The nanobody covered a patch of a Bacillaceae thioredoxin formed by two helices and a neighbouring strand, where hydrophobic side chains lay among charged and polar ones. All structures and effects on binding described here came from prediction, so they are plausible estimates that no experiment confirmed.

Thioredoxin target: MIDLSKEDIARFISTEKTGLIYFYTPICGTCQMASKMLEVVAQLTPTIKIGKADLNYMPELAKQFEVISVPCLLIIKDGVIVEKVFAFHSVLFLQDKVNQHLL

Starting nanobody: QVQLQESGGGLVMTGGSLRLSCAVSGRTSSLDRMAWFRQAPGKEREFVSGMWLISGLTYSADSVKDRFTISRDKTKNTVYLQMNSLKPEDTAVYYCAAARPGPGPLGLRESLMNYWGQGTQVTVSS

Predicted structure:
Amino acid sequence: MIDLSKEDIARFISTEKTGLIYFYTPICGTCQMASKMLEVVAQLTPTIKIGKADLNYMPELAKQFEVISVPCLLIIKDGVIVEKVFAFHSVLFLQDKVNQHLL
Amino acid sequence: QVQLQESGGGLVMTGGSLRLSCAVSGRTSSLDRMAWFRQAPGKEREFVSGMWLISGLTYSADSVKDRFTISRDKTKNTVYLQMNSLKPEDTAVYYCAAARPGPGPLGLRESLMNYWGQGTQVTVSS
Repeated sequence: MIDLSKEDIARFISTEKTGLIYFYTPICGTCQMASKMLEVVAQLTPTIKIGKADLNYMPELAKQFEVISVPCLLIIKDGVIVEKVFAFHSVLFLQDKVNQHLL
Repeated sequence: QVQLQESGGGLVMTGGSLRLSCAVSGRTSSLDRMAWFRQAPGKEREFVSGMWLISGLTYSADSVKDRFTISRDKTKNTVYLQMNSLKPEDTAVYYCAAARPGPGPLGLRESLMNYWGQGTQVTVSS
């Protein structure tokens, strides 16, 4: 997964990109497992861009994009959030979400 | 209702600077994005620079990102475009635009804007 700055996120949305943005913080206990699941999703769907963002460096985006907790996955199609995922049940669950919205 | 009024346009020499202002009146709490667009004679209107108002996040077109800066004064309900190192190709009518919230975060493209100002002319001469 690629590390995203808030400037990278602004460009992604404004140039109407398609992919996944994963929000986390270093002290988030469940974010370690969420990150592992997303690394597997990245290997299984290499055509889909997956970036990660440390919300500590961009807390204002939590309010703007209504990221109410971490881990949070934004599924983005053509610059528009089509779903936010807070419960990362399994790799299969996440892959089904990617297939449903992006493939 | 929301009303947008641009000001600060004019004639300037190549390499010069201008600051455009967009005064916002009405139900400003119903807005979540503001942006500047421009239209040169015979060309389509194009995006210049924009801001997501809740976060303060900004984005500018590659052609201007090192020269133009969008900013906001919340106390005056005013958005600015600081334009530095102006070039003749920056000559255009500059429009302020604003958008209401929608489902999920939305970008800054022209078709997403709900309110438009009347525009202010910027002319950059050699």

Residues were numbered sequentially along each chain, with no antibody numbering scheme. At the start, the binder's CDR2 residues W52, I54, S55, L57 and Y59 lay across the helices, around target A10 and Q64. In CDR3, P105 and L106 reached target F65, V80 and I81, while R109 formed a salt bridge with target E16. Each candidate carried replacements in the nanobody and was compared with the parent sequence, the best-ranked design up to that point.

L108D, in CDR3, was predicted to diminish binding sharply. The leucine had only grazed target S14, yet with aspartate the complex could not be modelled reliably. A negative charge near target E16 may have been unfavourable, or the leucine may have supported the loop. The starting design remained the parent sequence.

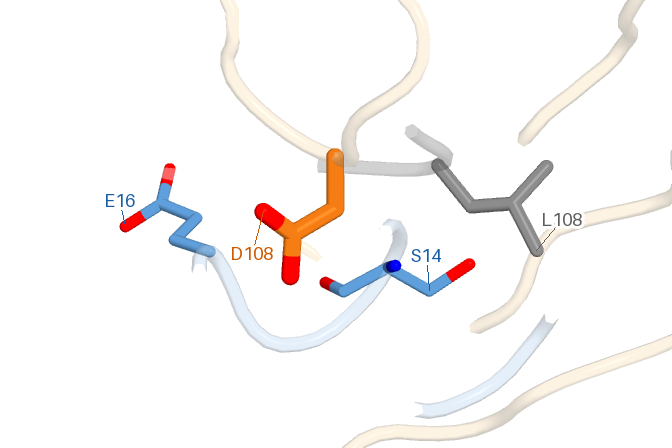
L108D near target S14 and E16, with the old side chain in gray, the new one in orange and target residues in blue. Throughout, dashed lines are the polar contacts of just the one model drawn; only those that persist from model to model count as bonds in the text.

With S55A, in CDR2, predicted binding was much stronger. Alanine kept the serine's contacts with target E60 and Q64 and its backbone hydrogen bond to Q64. The hydroxyl's bond to Q64 disappeared, and binder D32 formed one to that residue instead. The hydroxyl was evidently dispensable, and a methyl group may have been easier to bury against the helix. This candidate became the parent sequence.

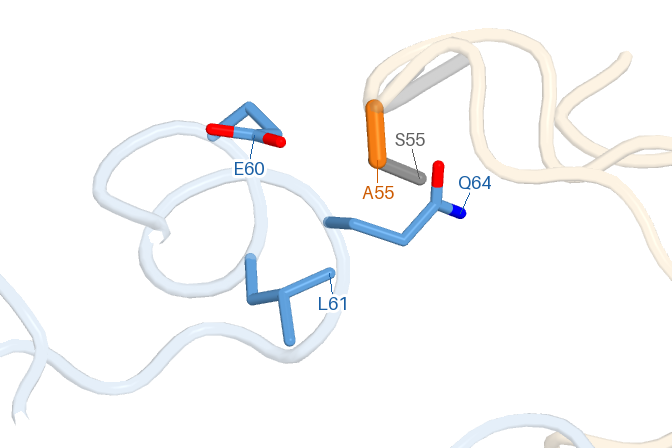
S55A beside target E60, L61 and Q64.

A55S/P103R/P105L/N114D left computed binding about level. The restored serine made the same contacts as alanine, without regaining its side-chain hydrogen bond. In CDR3, R103 lost the proline's faint contact with target I81, L105 settled against target V80, and position 114 stayed off the interface. Binder L57 gained contact with target L61, while D32 lost its bond to Q64. Gains and losses may have cancelled, and none of the replacements was kept.

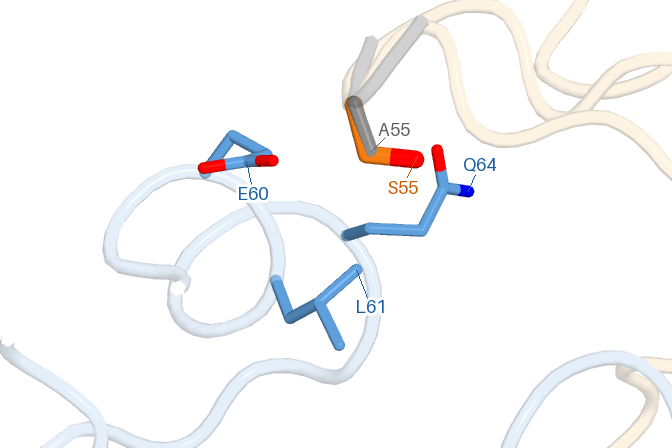
A55S with target E60, L61 and Q64.

P105V ranked better. The proline had only brushed target V80 in the parent sequence, and valine made no lasting contact at all. The differences appeared elsewhere: binder A55 and L57 both met target L61, and D32 lost its hydrogen bond to Q64. Removing proline's backbone constraint perhaps let the nanobody seat itself differently. P105V joined S55A in the parent sequence.

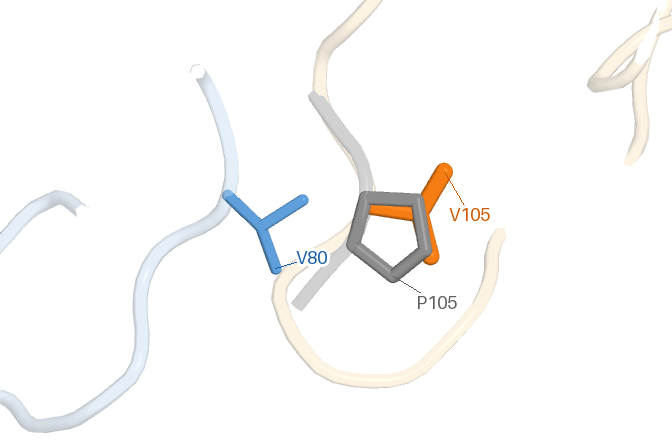
P105V next to target V80.

G102L made no appreciable difference to predicted binding. Neither glycine nor leucine at this CDR3 position engaged the target, so the added hydrophobic bulk apparently had nothing to bury itself against. Glycine was retained.

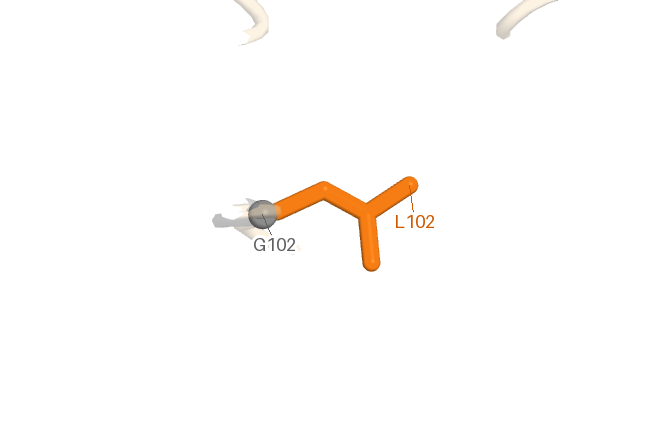
G102L, with no target residue near enough to be drawn.

Computed binding went down with P101A. This CDR3 position was also clear of the target before and after, but binder A55 and L57 lost their contacts with target L61. The proline may have helped shape the loop in this parent sequence, although the contacts gave no direct explanation. The candidate was set aside.

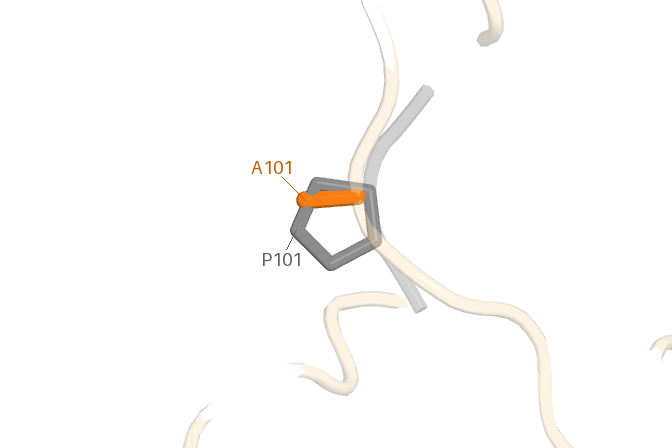
P101A, with no target residue within drawing range.

D32E/Y59L/L106Y/R109Y ranked far worse. E32, in CDR1, remained at the fringe of target Q64, and L59 kept target A10 and R11 but lost S14. Y106 hydrogen-bonded to the backbone of target Q64 and still met F65 and I81, but no longer reached I13. Y109 lay against target T15 and E16, giving up the salt bridge. Binder W52 and L108 picked up target S14, while A55 lost L61. Poorer hydrophobic fit and the missing charge pair were plausible causes, but no single replacement could be blamed, and all were dropped.

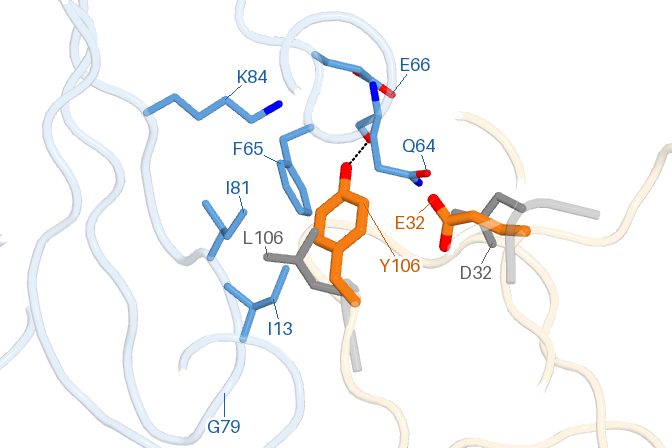
L106Y and D32E among target residues including I13, Q64, F65 and I81.

For S111E, predicted binding was essentially unchanged. Neither the serine nor the glutamate made a persistent contact from this part of CDR3, so the new charge had no target partner. The parent sequence stayed as it was.

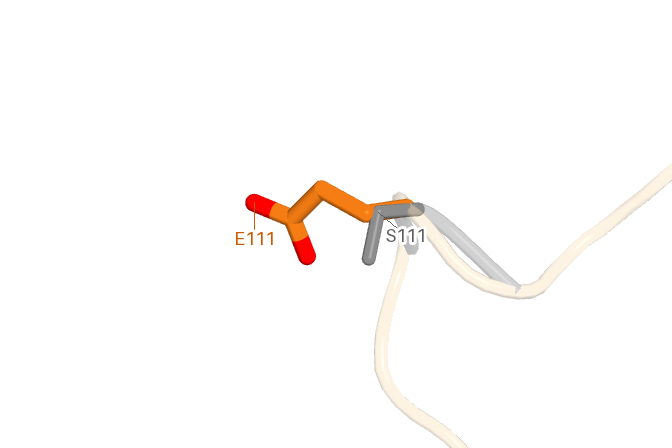
S111E, with no target residue close enough to show.

D32A/L57F/L108A/R109I was expected to hurt binding badly. In the parent sequence, L57 had rested against target K6, A10 and L61, R109 had paired with target E16, and D32 and L108 had made only glancing contacts. The candidate gave no trustworthy bound arrangement, so its new contacts could not be read or the damage apportioned. It was discarded.

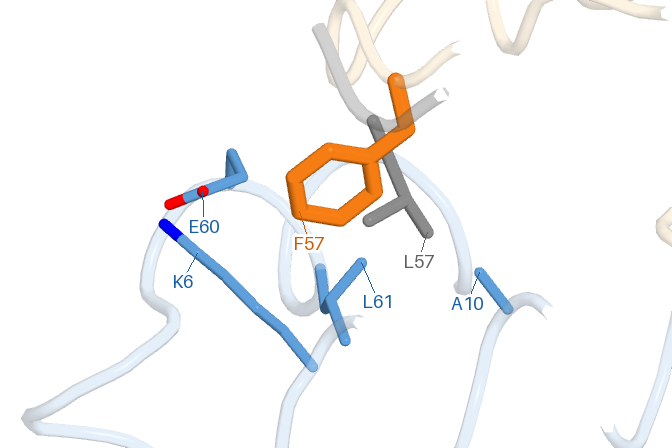
L57F near target K6, A10, E60 and L61.

R109G weakened predicted binding. Glycine removed both the salt bridge and the side-chain contact with target E16, and binder A55 slipped away from target L61. In this parent sequence the arginine seemed to be a useful anchor, with nothing to compensate for its removal, and it stayed.

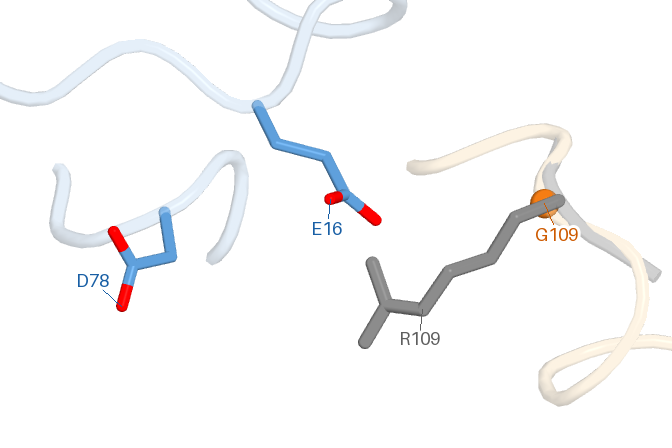
R109G with target E16 and D78.

Y59F ranked about the same as the parent sequence. Phenylalanine covered target A10, R11 and S14 just as tyrosine had, suggesting that the ring did the work at this CDR2 position and the hydroxyl added little. Tyrosine was kept.

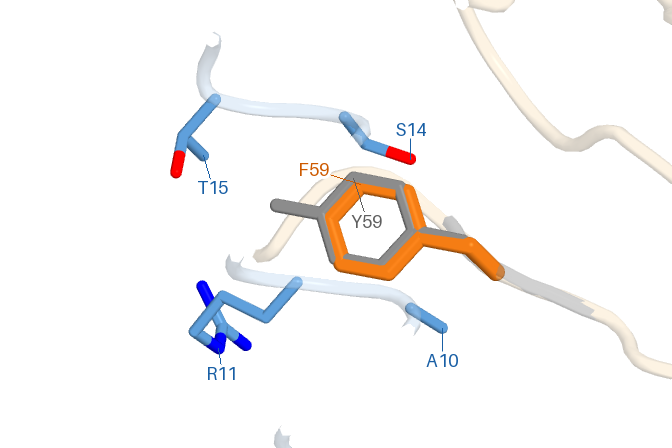
Y59F against target A10, R11, S14 and T15.

Computed binding fell steeply with L57E. Leucine had spanned target K6, A10 and L61, whereas glutamate touched only K6 and formed no salt bridge with it. Binder A55 also lost target E60, and Y59 lost A10. A carboxylate was probably a poor match for this nonpolar spot between the helices, particularly with target E7 nearby. The replacement was rejected.

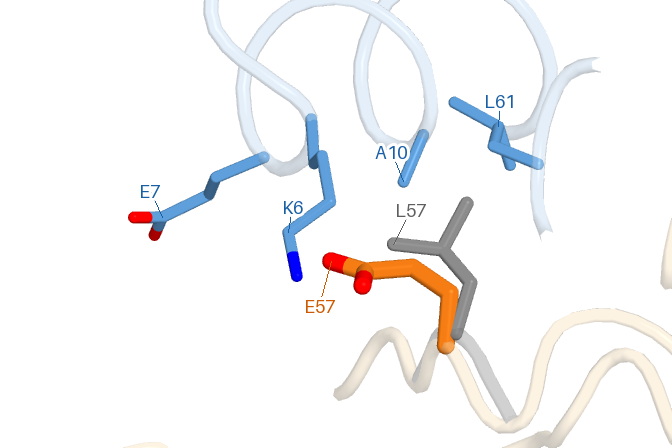
L57E with target K6, E7, A10 and L61.

G104V, in CDR3, was predicted to diminish binding. Valine preserved the glycine's backbone-to-backbone hydrogen bond with target I81 and added side-chain contacts with V80 and I81. Binder D32 regained a bond to target Q64, while A55 lost L61. The extra contacts did not account for the decline; a branched side chain may have strained a loop conformation that glycine adopted easily. Glycine remained.

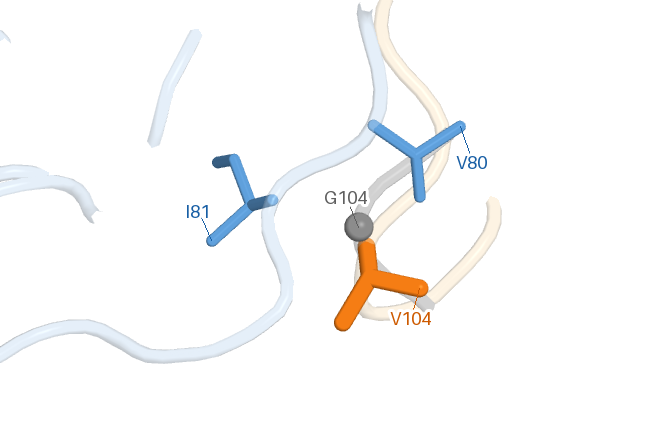
G104V alongside target V80 and I81.

D32N had a neutral effect on predicted binding. Where aspartate had only skimmed target Q64, the asparagine residue made a backbone hydrogen bond to it, but binder A55 and L57 lost target L61. The negative charge at this CDR1 position seemed unnecessary, though removing it brought no advantage, and the replacement was not adopted.

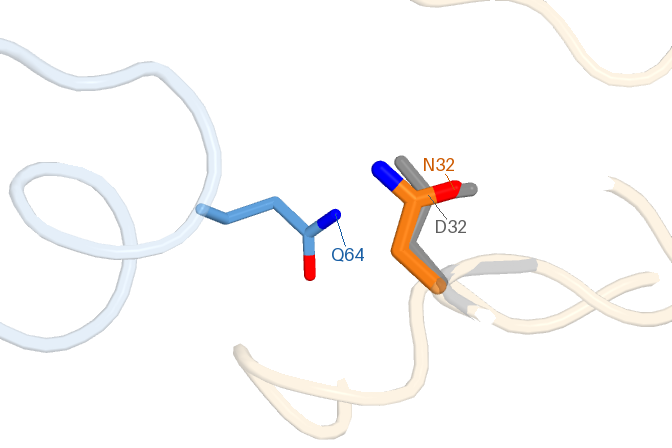
D32N beside target Q64.

With L106W, predicted binding was much weaker. Leucine had fitted among target I13, F65 and I81. Tryptophan kept the latter two but lost I13, as tyrosine had earlier, and binder A55 lost target L61. This hydrophobic hollow appeared too confined for a large, flat ring, so the parent sequence kept its leucine.

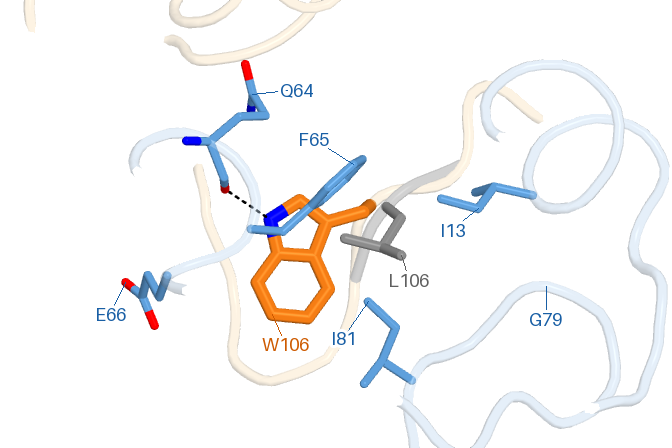
L106W among target residues including I13, F65, G79 and I81.

P101A/L106I/R109G/S111E was predicted to boost binding. I106 retained target I13, F65 and I81 and added I76. The backbones of binder I106 and G107 hydrogen-bonded to the backbone of target G79, and binder L112 came to rest against that glycine. A101 stayed off the target and G109 gave up the salt bridge to E16, but E111 now formed one with target K17. Binder D32 gained a backbone bond to target Q64, while A55 lost L61.

Tested singly, P101A and R109G had ranked worse and S111E had been neutral, so the combination probably let CDR3 settle into a different arrangement. L106I was never tested alone and could not be given sole credit. All four replacements entered the parent sequence.

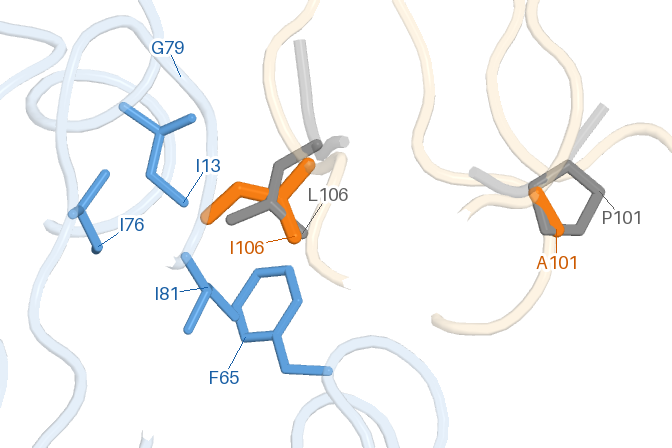
L106I and P101A, shown with target I13, F65, I76, G79 and I81.

E111Y was expected to hurt binding. Tyrosine broke the salt bridge with target K17 and offered only a light touch on E16. The glutamate, which had made no difference while it lacked a partner, thus appeared to contribute in this version of CDR3, and it was retained.

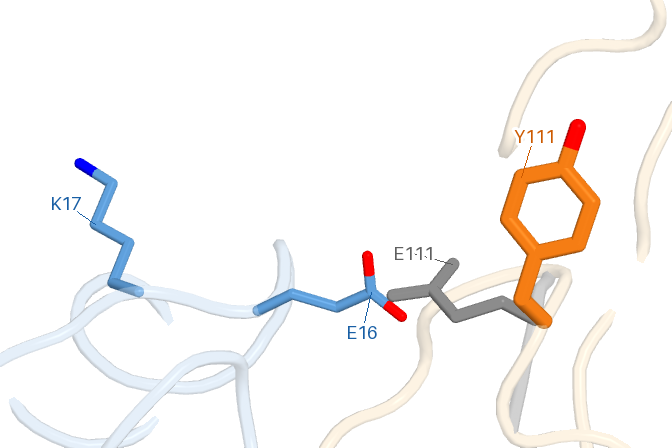
E111Y near target E16 and K17.

L53A, in CDR2, ranked worse. Leucine and alanine both made only marginal contact with target Q64, but binder D32 lost its backbone hydrogen bond to that residue. The leucine may have braced CDR1 and CDR2 from within the nanobody, and it was left in place.

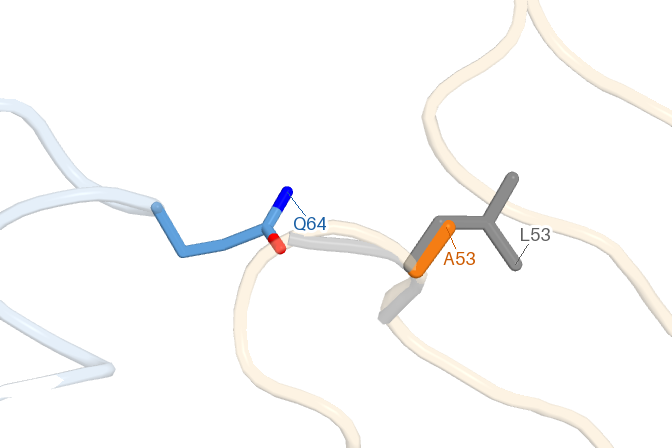
L53A close to target Q64.

The best design overall carried S55A/P101A/P105V/L106I/R109G/S111E. It ranked far better than the starting nanobody, and its interface was predicted with confidence.

Final nanobody: QVQLQESGGGLVMTGGSLRLSCAVSGRTSSLDRMAWFRQAPGKEREFVSGMWLIAGLTYSADSVKDRFTISRDKTKNTVYLQMNSLKPEDTAVYYCAAARAGPGVIGLGEELMNYWGQGTQVTVSS

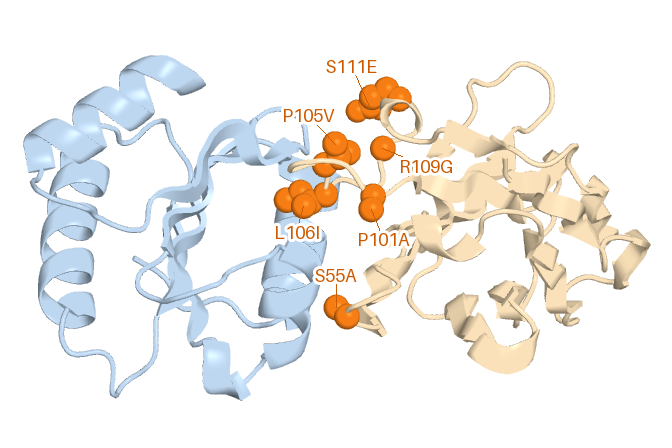
The final complex, with the target in pale blue, the binder in pale orange and side chains that differ from the start as orange spheres.

Taken together, the predictions favoured a largely nonpolar CDR2 across the target's helices. Binder W52 covered target A10, I13 and Q64, while I54 and a small A55 held Q64 through backbone hydrogen bonds. Position 57 suited leucine against target K6 and A10, and position 59 accepted either tyrosine or phenylalanine over A10, R11 and S14. At the rim, framework D62 paired with target R11, although binder K65 placed a like charge nearby and was never varied.

In CDR3, the predictions favoured a branched aliphatic side chain at 106, in the hollow lined by target I13, F65, I76 and I81. They also favoured glycine at 104, valine over proline at 105, and backbone bonding to target G79 and I81. The better designs had a salt bridge at this edge, from either R109 to target E16 or E111 to target K17, depending on the rest of the loop. The changes to avoid were acidic residues at 57 or 108, a bulky aromatic at 106, trimming L53, and removing the edge salt bridge without supplying another.